The target is a histidine phosphatase family protein from Enterobacterales, possibly a single domain of it.

Target sequence: MKIILIRHGKPNVNITKKLSSDEMVLWIDNYDKSEVSENPPSYLSTNISIGKSFVIASSLPRTLTSLKMMGIKPDITDPIFSEAQLPAFNHSWLRLSPMVYVFLFRILWFLGFSKNVESYYSATLRSKLAATRLVSFAQKAPSVSLMGHGIMNRMIGSRLERKGFRKTKTLGKSYWGLTIYEKD

Starting minibinder sequence: SKEEKRQRKFAKAAIPFLKVLKKILKKLVDAIGDSKDKTLKKAKKLLKFLIFVVEVAIYMFYDLL

A model of the two together, with the target as the first chain:
């Protein structure tokens, strides 16, 4: 069985401009609506034949437009593969880049501070169900590819390893990064 | 901008250190294994939290490059 987890391309958002906490709330909403318009790296077009696999995407614009830039229509879209939502926390006066806010809010989220978004625990349960669903497709197709997200793909990959899958290949370290999991 | 260049310079310097730290933390978790000792269970939880912090930091520093 062969499962390929792919992170979406770079969305059209700024990650370095310092924001207030109120502006960061708007930034998170804009990020969830953002699209990818850059070309994929060559290893996705020449070395890895994603178009010949069973292709799955999350329902978010950045995964769908990433596949569009690859010239691929997904066989299935499913929100079970969506990113773990990021909670936002107000603080008084400090202005930070979106990158620093995401780091701090992810730490708080992992510690159990989820406010009105999916908790870390609930996201862990969803990653188990998502991994089970990928395995069910991998029993019916030679290979399965998921265009997904950084945190959720990490959690799914951990579940695949618990199911006896091994990492056989890793390409890229950021946007468009992929990891191949195989089980005999 | 100067701010973007400074952030990238810091990210380039930090990533190798964080990767080594991640390896050490993972080896410590593996060494504890599935111990039933309450102190070692707490230490394993703290190590897993630190691994998560390091992984998120690496993930985000790569996005700056």
């Amino acid at each position: 069985m062969k499962i390929i987890l792919i992170r979406h391309g770079k969305p059209n958002v700024n990650i370095t401009k310092k924001l207030s906490s109120d502006e960061m709330v708007l930034w998170i909403d804009n990020y969830d609506k953002s699209e990818v318009s850059e070309n994929p790296p060559s290893y996705l077009s020449t070395n890895i034949s994603i178009g010949k696999s069973f292709v799955i995407a999350s329902s978010l614009p950045r995964t769908l437009t990433s596949l569009k830039m690859m010239g691929i229509k997904p066989d299935i879209t499913d929100p079970i593969f969506s990113e773990a939502q990021l909670p936002a926390f107000n603080h008084s006066w400090l202005r930070l880049s979106p990158m620093v806010y995401v780091f701090l809010f992810r730490i708080l989220w992992f510690l159990g501070f989820s406010k009105n978004v999916e908790s870390y625990y609930s996201a862990t349960l969803r990653s188990k169900l998502a991994a089970t669903r990928l395995v069910s497709f991998a029993q019916k197709a030679p290979s399965v590819s998921l265009m997904g997200h950084g945190i959720m793909n990490r959690m799914i990959g951990s579940r695949l390893e618990r199911k006896g899958f091994r990492k056989t290949k890793t390409l890229g370290k950021s946007y468009w990064g992929l990891t191949i999991y195989e089980k005999d | 901008s100067k701010e973007e260049k400074r952030q990238r310079k810091f990210a380039k310097a930090a990533i190798p250190f964080l990767k080594v730290l991640k390896k050490i933390l993972k080896k410590l978790v593996d060494a504890i294994g599935d111990s039933k000792d309450k102190t070692l269970k707490k230490a394993k939880k703290l190590l897993k939290f630190l691994i998560f912090v390091v992984e998120v930091a690496i993930y985000m520093f790569y996005d700056l490059l």

Every structure and outcome here is a computed prediction about the binding interface, and none has been measured.

Problem: Y59, on the binder's second helix, hydrogen-bonds to the target's R7 and rests against R7 and G150. Is Y59->K tolerated without loss of predicted affinity?

Solution: No, predicted affinity falls, so the starting sequence remains the working design. The lysine cannot be placed reliably, but a positive side chain is probably unwelcome so close to the positive R7.

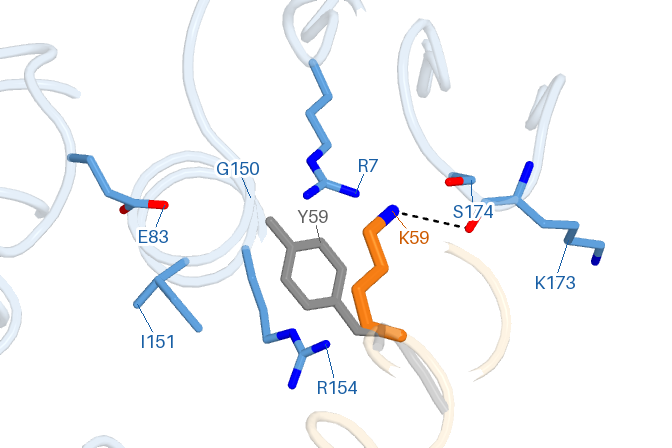
Y59->K, with the old side chain in gray, the new one in orange, and target residues including R7, G150 and R154 in blue. In every panel, a dashed line is a polar contact in that particular model; the description keeps to bonds found in a majority of the models.

Problem: On the same helix, E55 lies against the target's R154 and forms a salt bridge with it. Claim: the E55->L design and the working design are predicted to bind about equally. True or false?

Solution: False; this design is predicted to bind worse and is set aside. Its contacts are uncertain, though leucine has no charge to offer arginine, which may explain the loss.

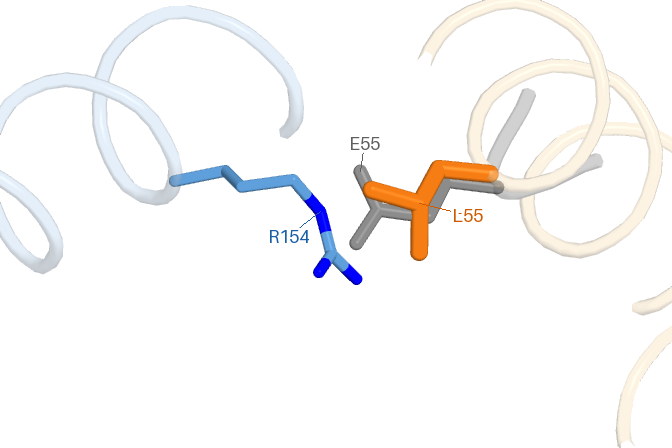
E55->L beside the target's R154.

Problem: E55->R puts a long, positive side chain in place of the glutamate that pairs with the target's R154. Where does this design stand relative to the working design in predicted binding?

Solution: Behind it, so E55 stays. No dependable bound structure emerges, but the likely trouble is that an attracting pair of charges becomes a repelling one.

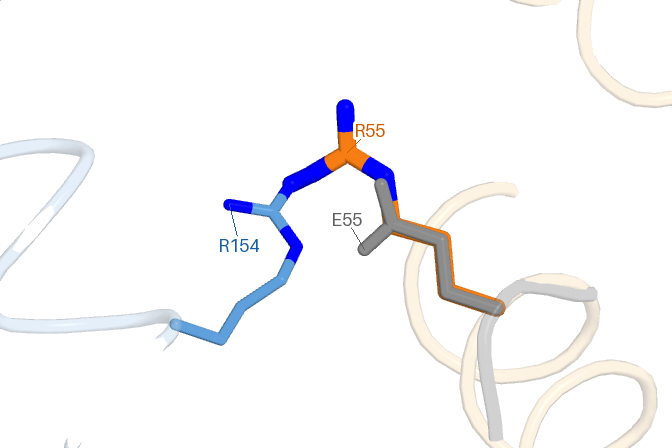
E55->R, shown with the target's R154.

Problem: Near the end of the binder's second helix, D63 forms a salt bridge with the target's R7, hydrogen-bonds to S174 and leans on Y175. In which direction does D63->L shift predicted affinity?

Solution: Downward, and the change is dropped. Where the leucine would sit is unclear. Although it branches much as aspartate does, it can supply neither the salt bridge nor the hydrogen bond, and that is the probable cost.

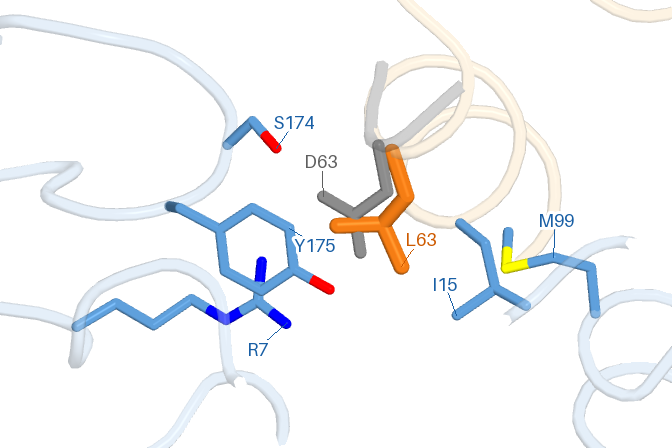
D63->L among target residues including R7, S174 and Y175.

Problem: The binder's next residue, L64, touches the target's M99. Assume L64->M is introduced. Is binding predicted to drop?

Solution: Yes, it is predicted to drop, and L64 is retained. Both side chains are hydrophobic, and there are no trustworthy new contacts to explain the difference. One possibility is that the more flexible methionine is harder to hold in place.

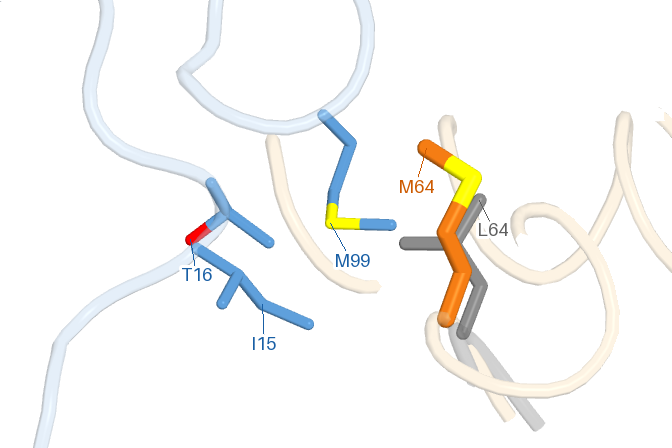
L64->M with the target's I15, T16 and M99.

Problem: Y62, also on the binder's second helix, lies against the target's K173. Y62->D replaces its ring with a short acidic group. Is that tolerated without loss of predicted affinity?

Solution: No, predicted affinity is lower, and the tyrosine stays. The modelled arrangement is too uncertain to show whether aspartate reaches K173. A ring can cover the carbon stretch of a lysine side chain, and an opposite charge may not make up for losing that surface.

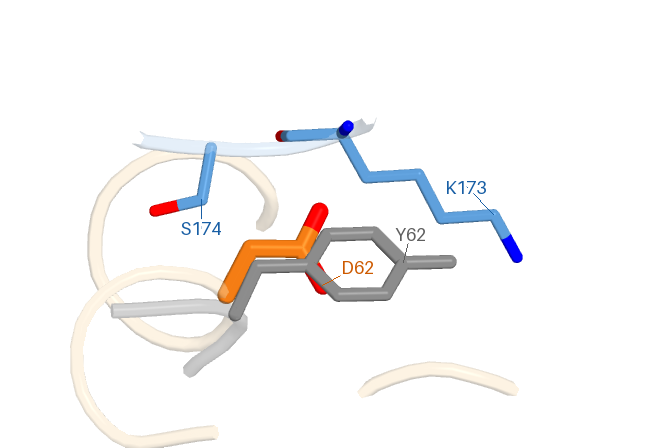
Y62->D next to the target's K173 and S174.

Problem: Y62->L trades the same tyrosine beside the target's K173 for a smaller hydrophobic residue. Claim: predicted binding is about equal to that of the working design. True or false?

Solution: False; predicted binding is weaker, so Y62 is kept. The new contacts are unresolved. With aspartate and leucine both falling short, the position seems to benefit from something tyrosine adds, perhaps its reach or its flat face.

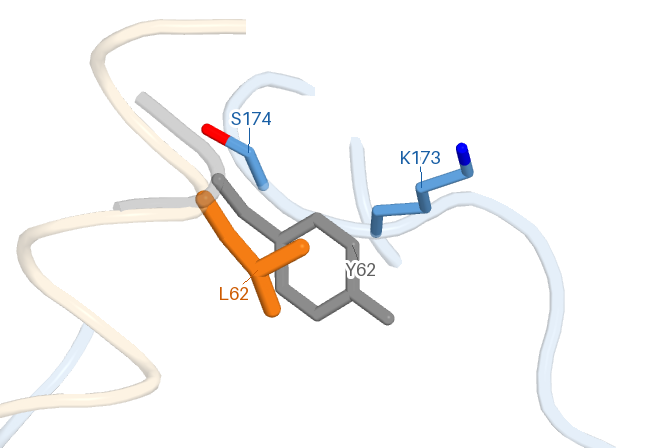
Y62->L, with K173 and S174 of the target.

Problem: E55->Q turns the acid that pairs with the target's R154 into a neutral amide. Where does this design stand against the working design in predicted binding?

Solution: It falls behind and is not carried forward. Its bound geometry is in doubt, but the comparison is useful. Glutamine keeps roughly the shape of glutamate and can still form hydrogen bonds, so the negative charge itself appears to matter.

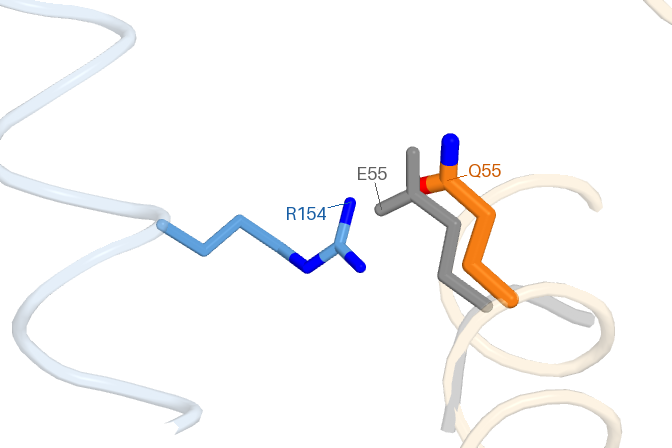
E55->Q alongside the target's R154.

Problem: D63->V places a compact, branched side chain where the binder's aspartate meets the target's R7, S174 and Y175. Predict the direction in which affinity shifts.

Solution: Downward; affinity is expected to drop, and D63 remains. The prediction does not settle on a position for valine. Like leucine, it would presumably leave R7 and S174 without their polar partner.

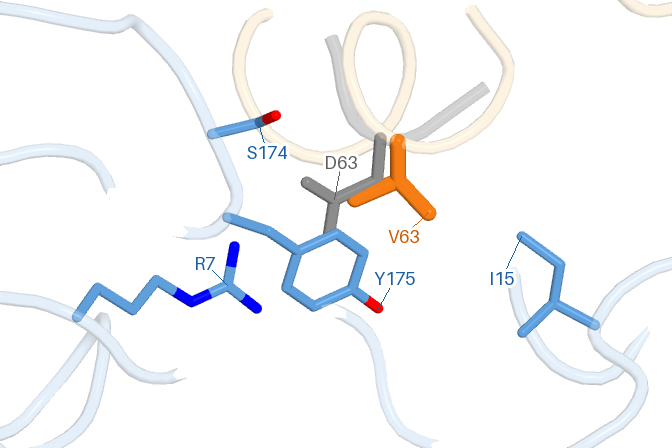
D63->V near the target's R7, I15, S174 and Y175.

Problem: V53, on the binder's second helix, sits against F103 and I107 on a target helix. Assume V53->G removes that side chain. Is binding predicted to drop?

Solution: No, it is predicted to rise, and this becomes the working design. G53 only grazes the target's F110, but contacts shift elsewhere. The binder's F49 and F52 both reach the target's Y120, while F49 leaves I107 and L111. On the binder's first helix, Q7 gives up the target's T16 and hydrogen-bonds to S97. Glycine usually destabilizes a helix, so the gain plausibly comes from letting the binder settle differently against the target.

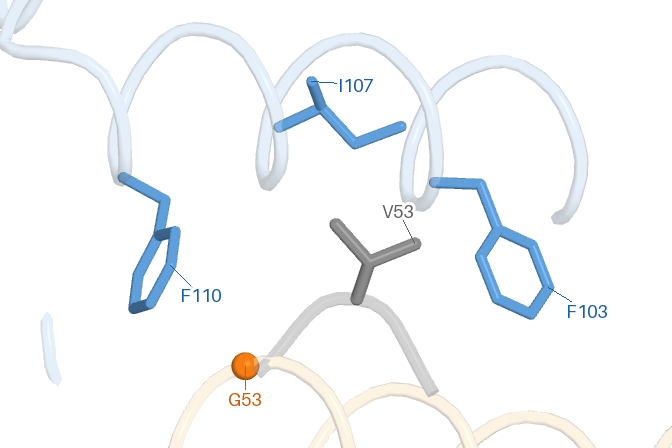
V53->G with the target's F103, I107 and F110.

Problem: With G53 in place, the binder's D63 still contacts the target's R7, S174 and Y175. Is D63->T, which offers a small polar side chain, tolerated without loss of predicted affinity?

Solution: No, the predicted loss is large, and the working design is unchanged. Threonine's contacts cannot be read with confidence. Its hydroxyl can form hydrogen bonds, but it has no charge to pair with R7, suggesting that polarity alone is not enough here.

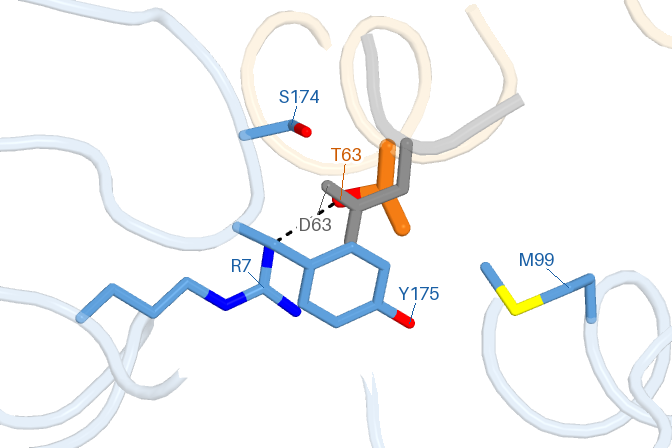
D63->T among the target's R7, M99, S174 and Y175.

Problem: In the working design, M60 on the second helix nestles against the target's V102 and F103. Claim: M60->R leaves predicted binding about the same. True or false?

Solution: False; the design is predicted to bind worse, so M60 stays. Arginine still touches V102, but it loses F103 and brings its positive charge close to the target's R7 and R106. Repulsion and reduced hydrophobic contact probably both contribute.

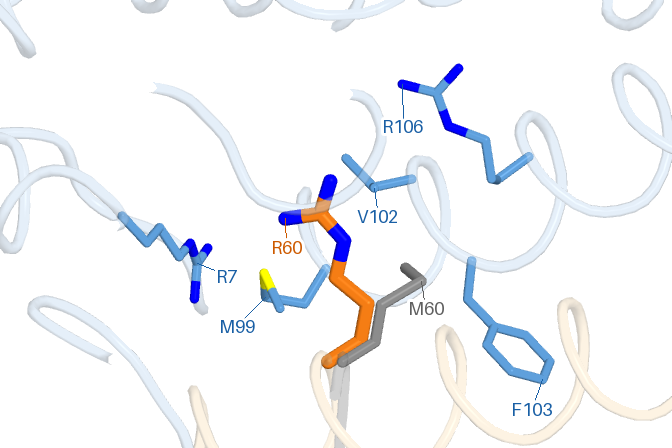
M60->R with target residues including R7, V102, F103 and R106.

Problem: A57, on the binder's second helix, makes only glancing contact with the target's F103. A57->F replaces its methyl group with an aromatic side chain. Where does this design stand relative to the working design in predicted binding?

Solution: Far ahead, and F57 joins G53 in the working design. The ring contacts the target's F103, R106, I107 and F110, which line one face of a helix. It likely fills a largely hydrophobic space that alanine is too small to occupy.

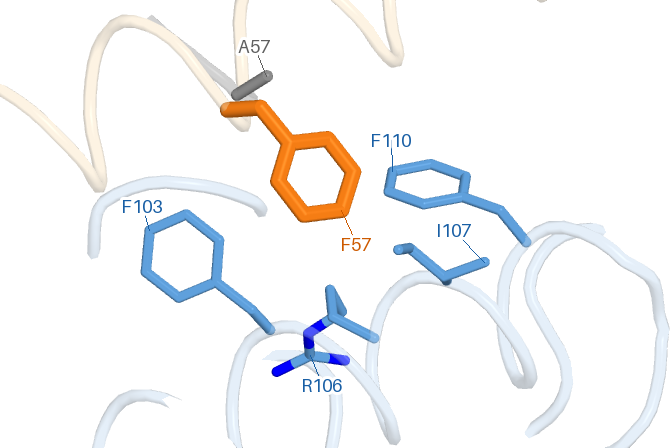
A57->F and the target's F103, R106, I107 and F110.

Problem: E3, near the start of the binder's first helix, touches T16 in a target loop. In which direction does E3->N move predicted affinity?

Solution: Neither direction; predicted affinity is about unchanged, and the working design keeps E3. Asparagine forms a hydrogen bond to the backbone of T16. Such a bond may bring little net benefit, because both partners give up bonds to water to make it.

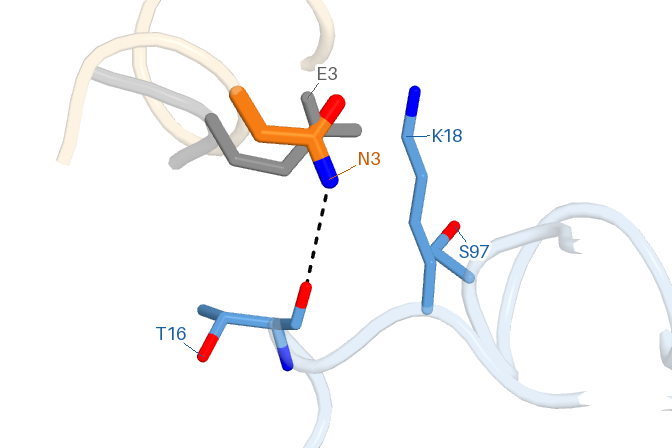
E3->N near the target's T16, K18 and S97.

Problem: D63->E keeps the charge of the binder's aspartate, which meets the target's R7, S174 and Y175, and lengthens it by one carbon. If this change is made, is binding predicted to drop?

Solution: Yes, it is predicted to drop sharply, so D63 is retained. Glutamate keeps the salt bridge and lies against R7 and Y175, but the hydrogen bond to S174 is gone. The site seems to need aspartate's length as well as its charge, so that one side chain can serve both polar partners.

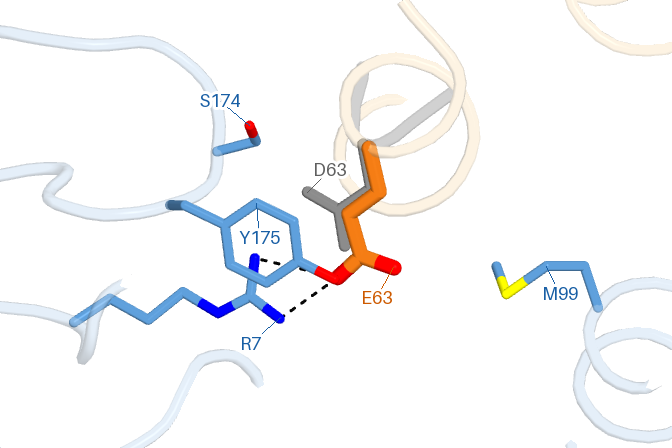
D63->E, shown with the target's R7, M99, S174 and Y175.

Problem: M60->H puts a polar ring where the binder's methionine rests on the target's V102 and F103. Is it tolerated without loss of predicted affinity?

Solution: No, predicted affinity falls steeply, and the change is discarded. Histidine merely brushes the target's M99, V102 and R106, and the binder's E3 loses contact with the target's T16. A flexible, nonpolar chain probably follows this surface better than a rigid, polar ring can.

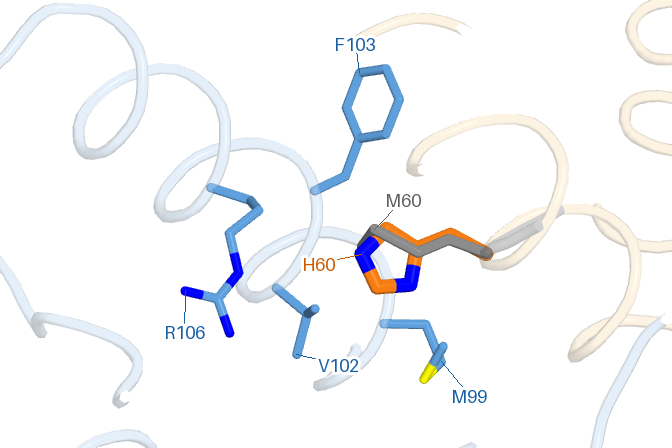
M60->H beside the target's M99, V102, F103 and R106.

Problem: In the current working design, E55 is modelled in only light contact with the target's R154. Claim: the E55->F design is predicted to bind about equally well. True or false?

Solution: False; it is predicted to bind far worse, and E55 stays. The ring has no reliable placement, and losing so light a contact does not explain the size of the drop. Still, every replacement tried here removes the negative charge, which may attract R154 even without close contact.

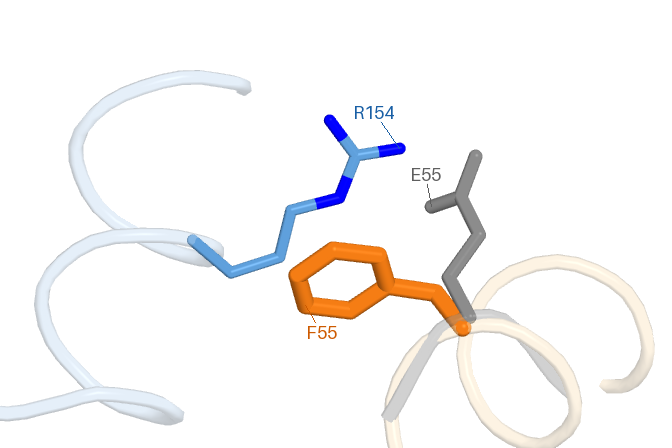
E55->F with R154 of the target.

Problem: The binder's Y59 now lies against the target's R7, G150, R154 and K173. Y59->D exchanges its ring for a short acidic side chain. Where does this design stand relative to the working design in predicted binding?

Solution: Ahead of it, so D59 is carried forward. Aspartate gives up the tyrosine's broad contact and forms a salt bridge with R154. Since lysine at this position lowers predicted affinity, albeit in the starting sequence, complementing the target's positive charges appears to matter more here than bulk.

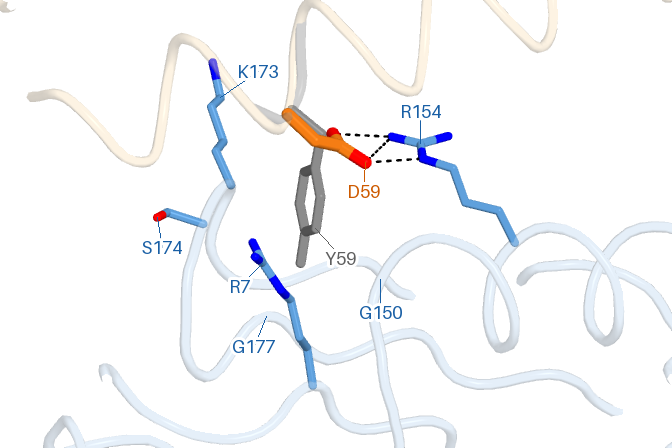
Y59->D among target residues including R7, G150, R154 and K173.

The best design overall combines V53->G, A57->F and Y59->D. It ranks far above the start in predicted binding, and its interface is modelled with confidence.

Final sequence: SKEEKRQRKFAKAAIPFLKVLKKILKKLVDAIGDSKDKTLKKAKKLLKFLIFGVEVFIDMFYDLL

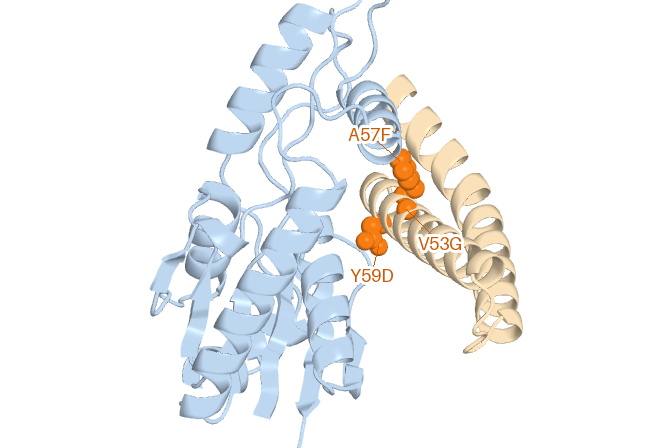
The whole final complex, with the target in pale blue, the binder in pale orange and the side chains that differ from the start as orange spheres.

The predictions favor a binder whose second helix serves two kinds of target surface. The first is largely hydrophobic. Here they favor a large aromatic residue at binder position 57, against the target's F103, R106, I107 and F110, and glycine over valine at 53. F57 is tested only with G53 present, so its benefit may depend on that pairing. Methionine is preferred at 60 and leucine at 64, near the target's M99, V102 and F103. The binder's F49, F52, V56 and F61 extend this face, though no design varies them.

The second surface is positively charged, and there the predictions favor well-placed acids: the binder's E55 and D59 for the target's R154, and D63 for the target's R7 and S174. Acid does not help everywhere, since tyrosine outperforms aspartate at binder position 62, beside the target's K173. On the first helix, position 3 accepts glutamate or asparagine about equally.

The predictions argue against positive charge at binder positions 55, 59 and 60, neutral replacements for E55, histidine at 60 and smaller side chains at 62. They also disfavor every tested substitute for D63, even one as similar as glutamate.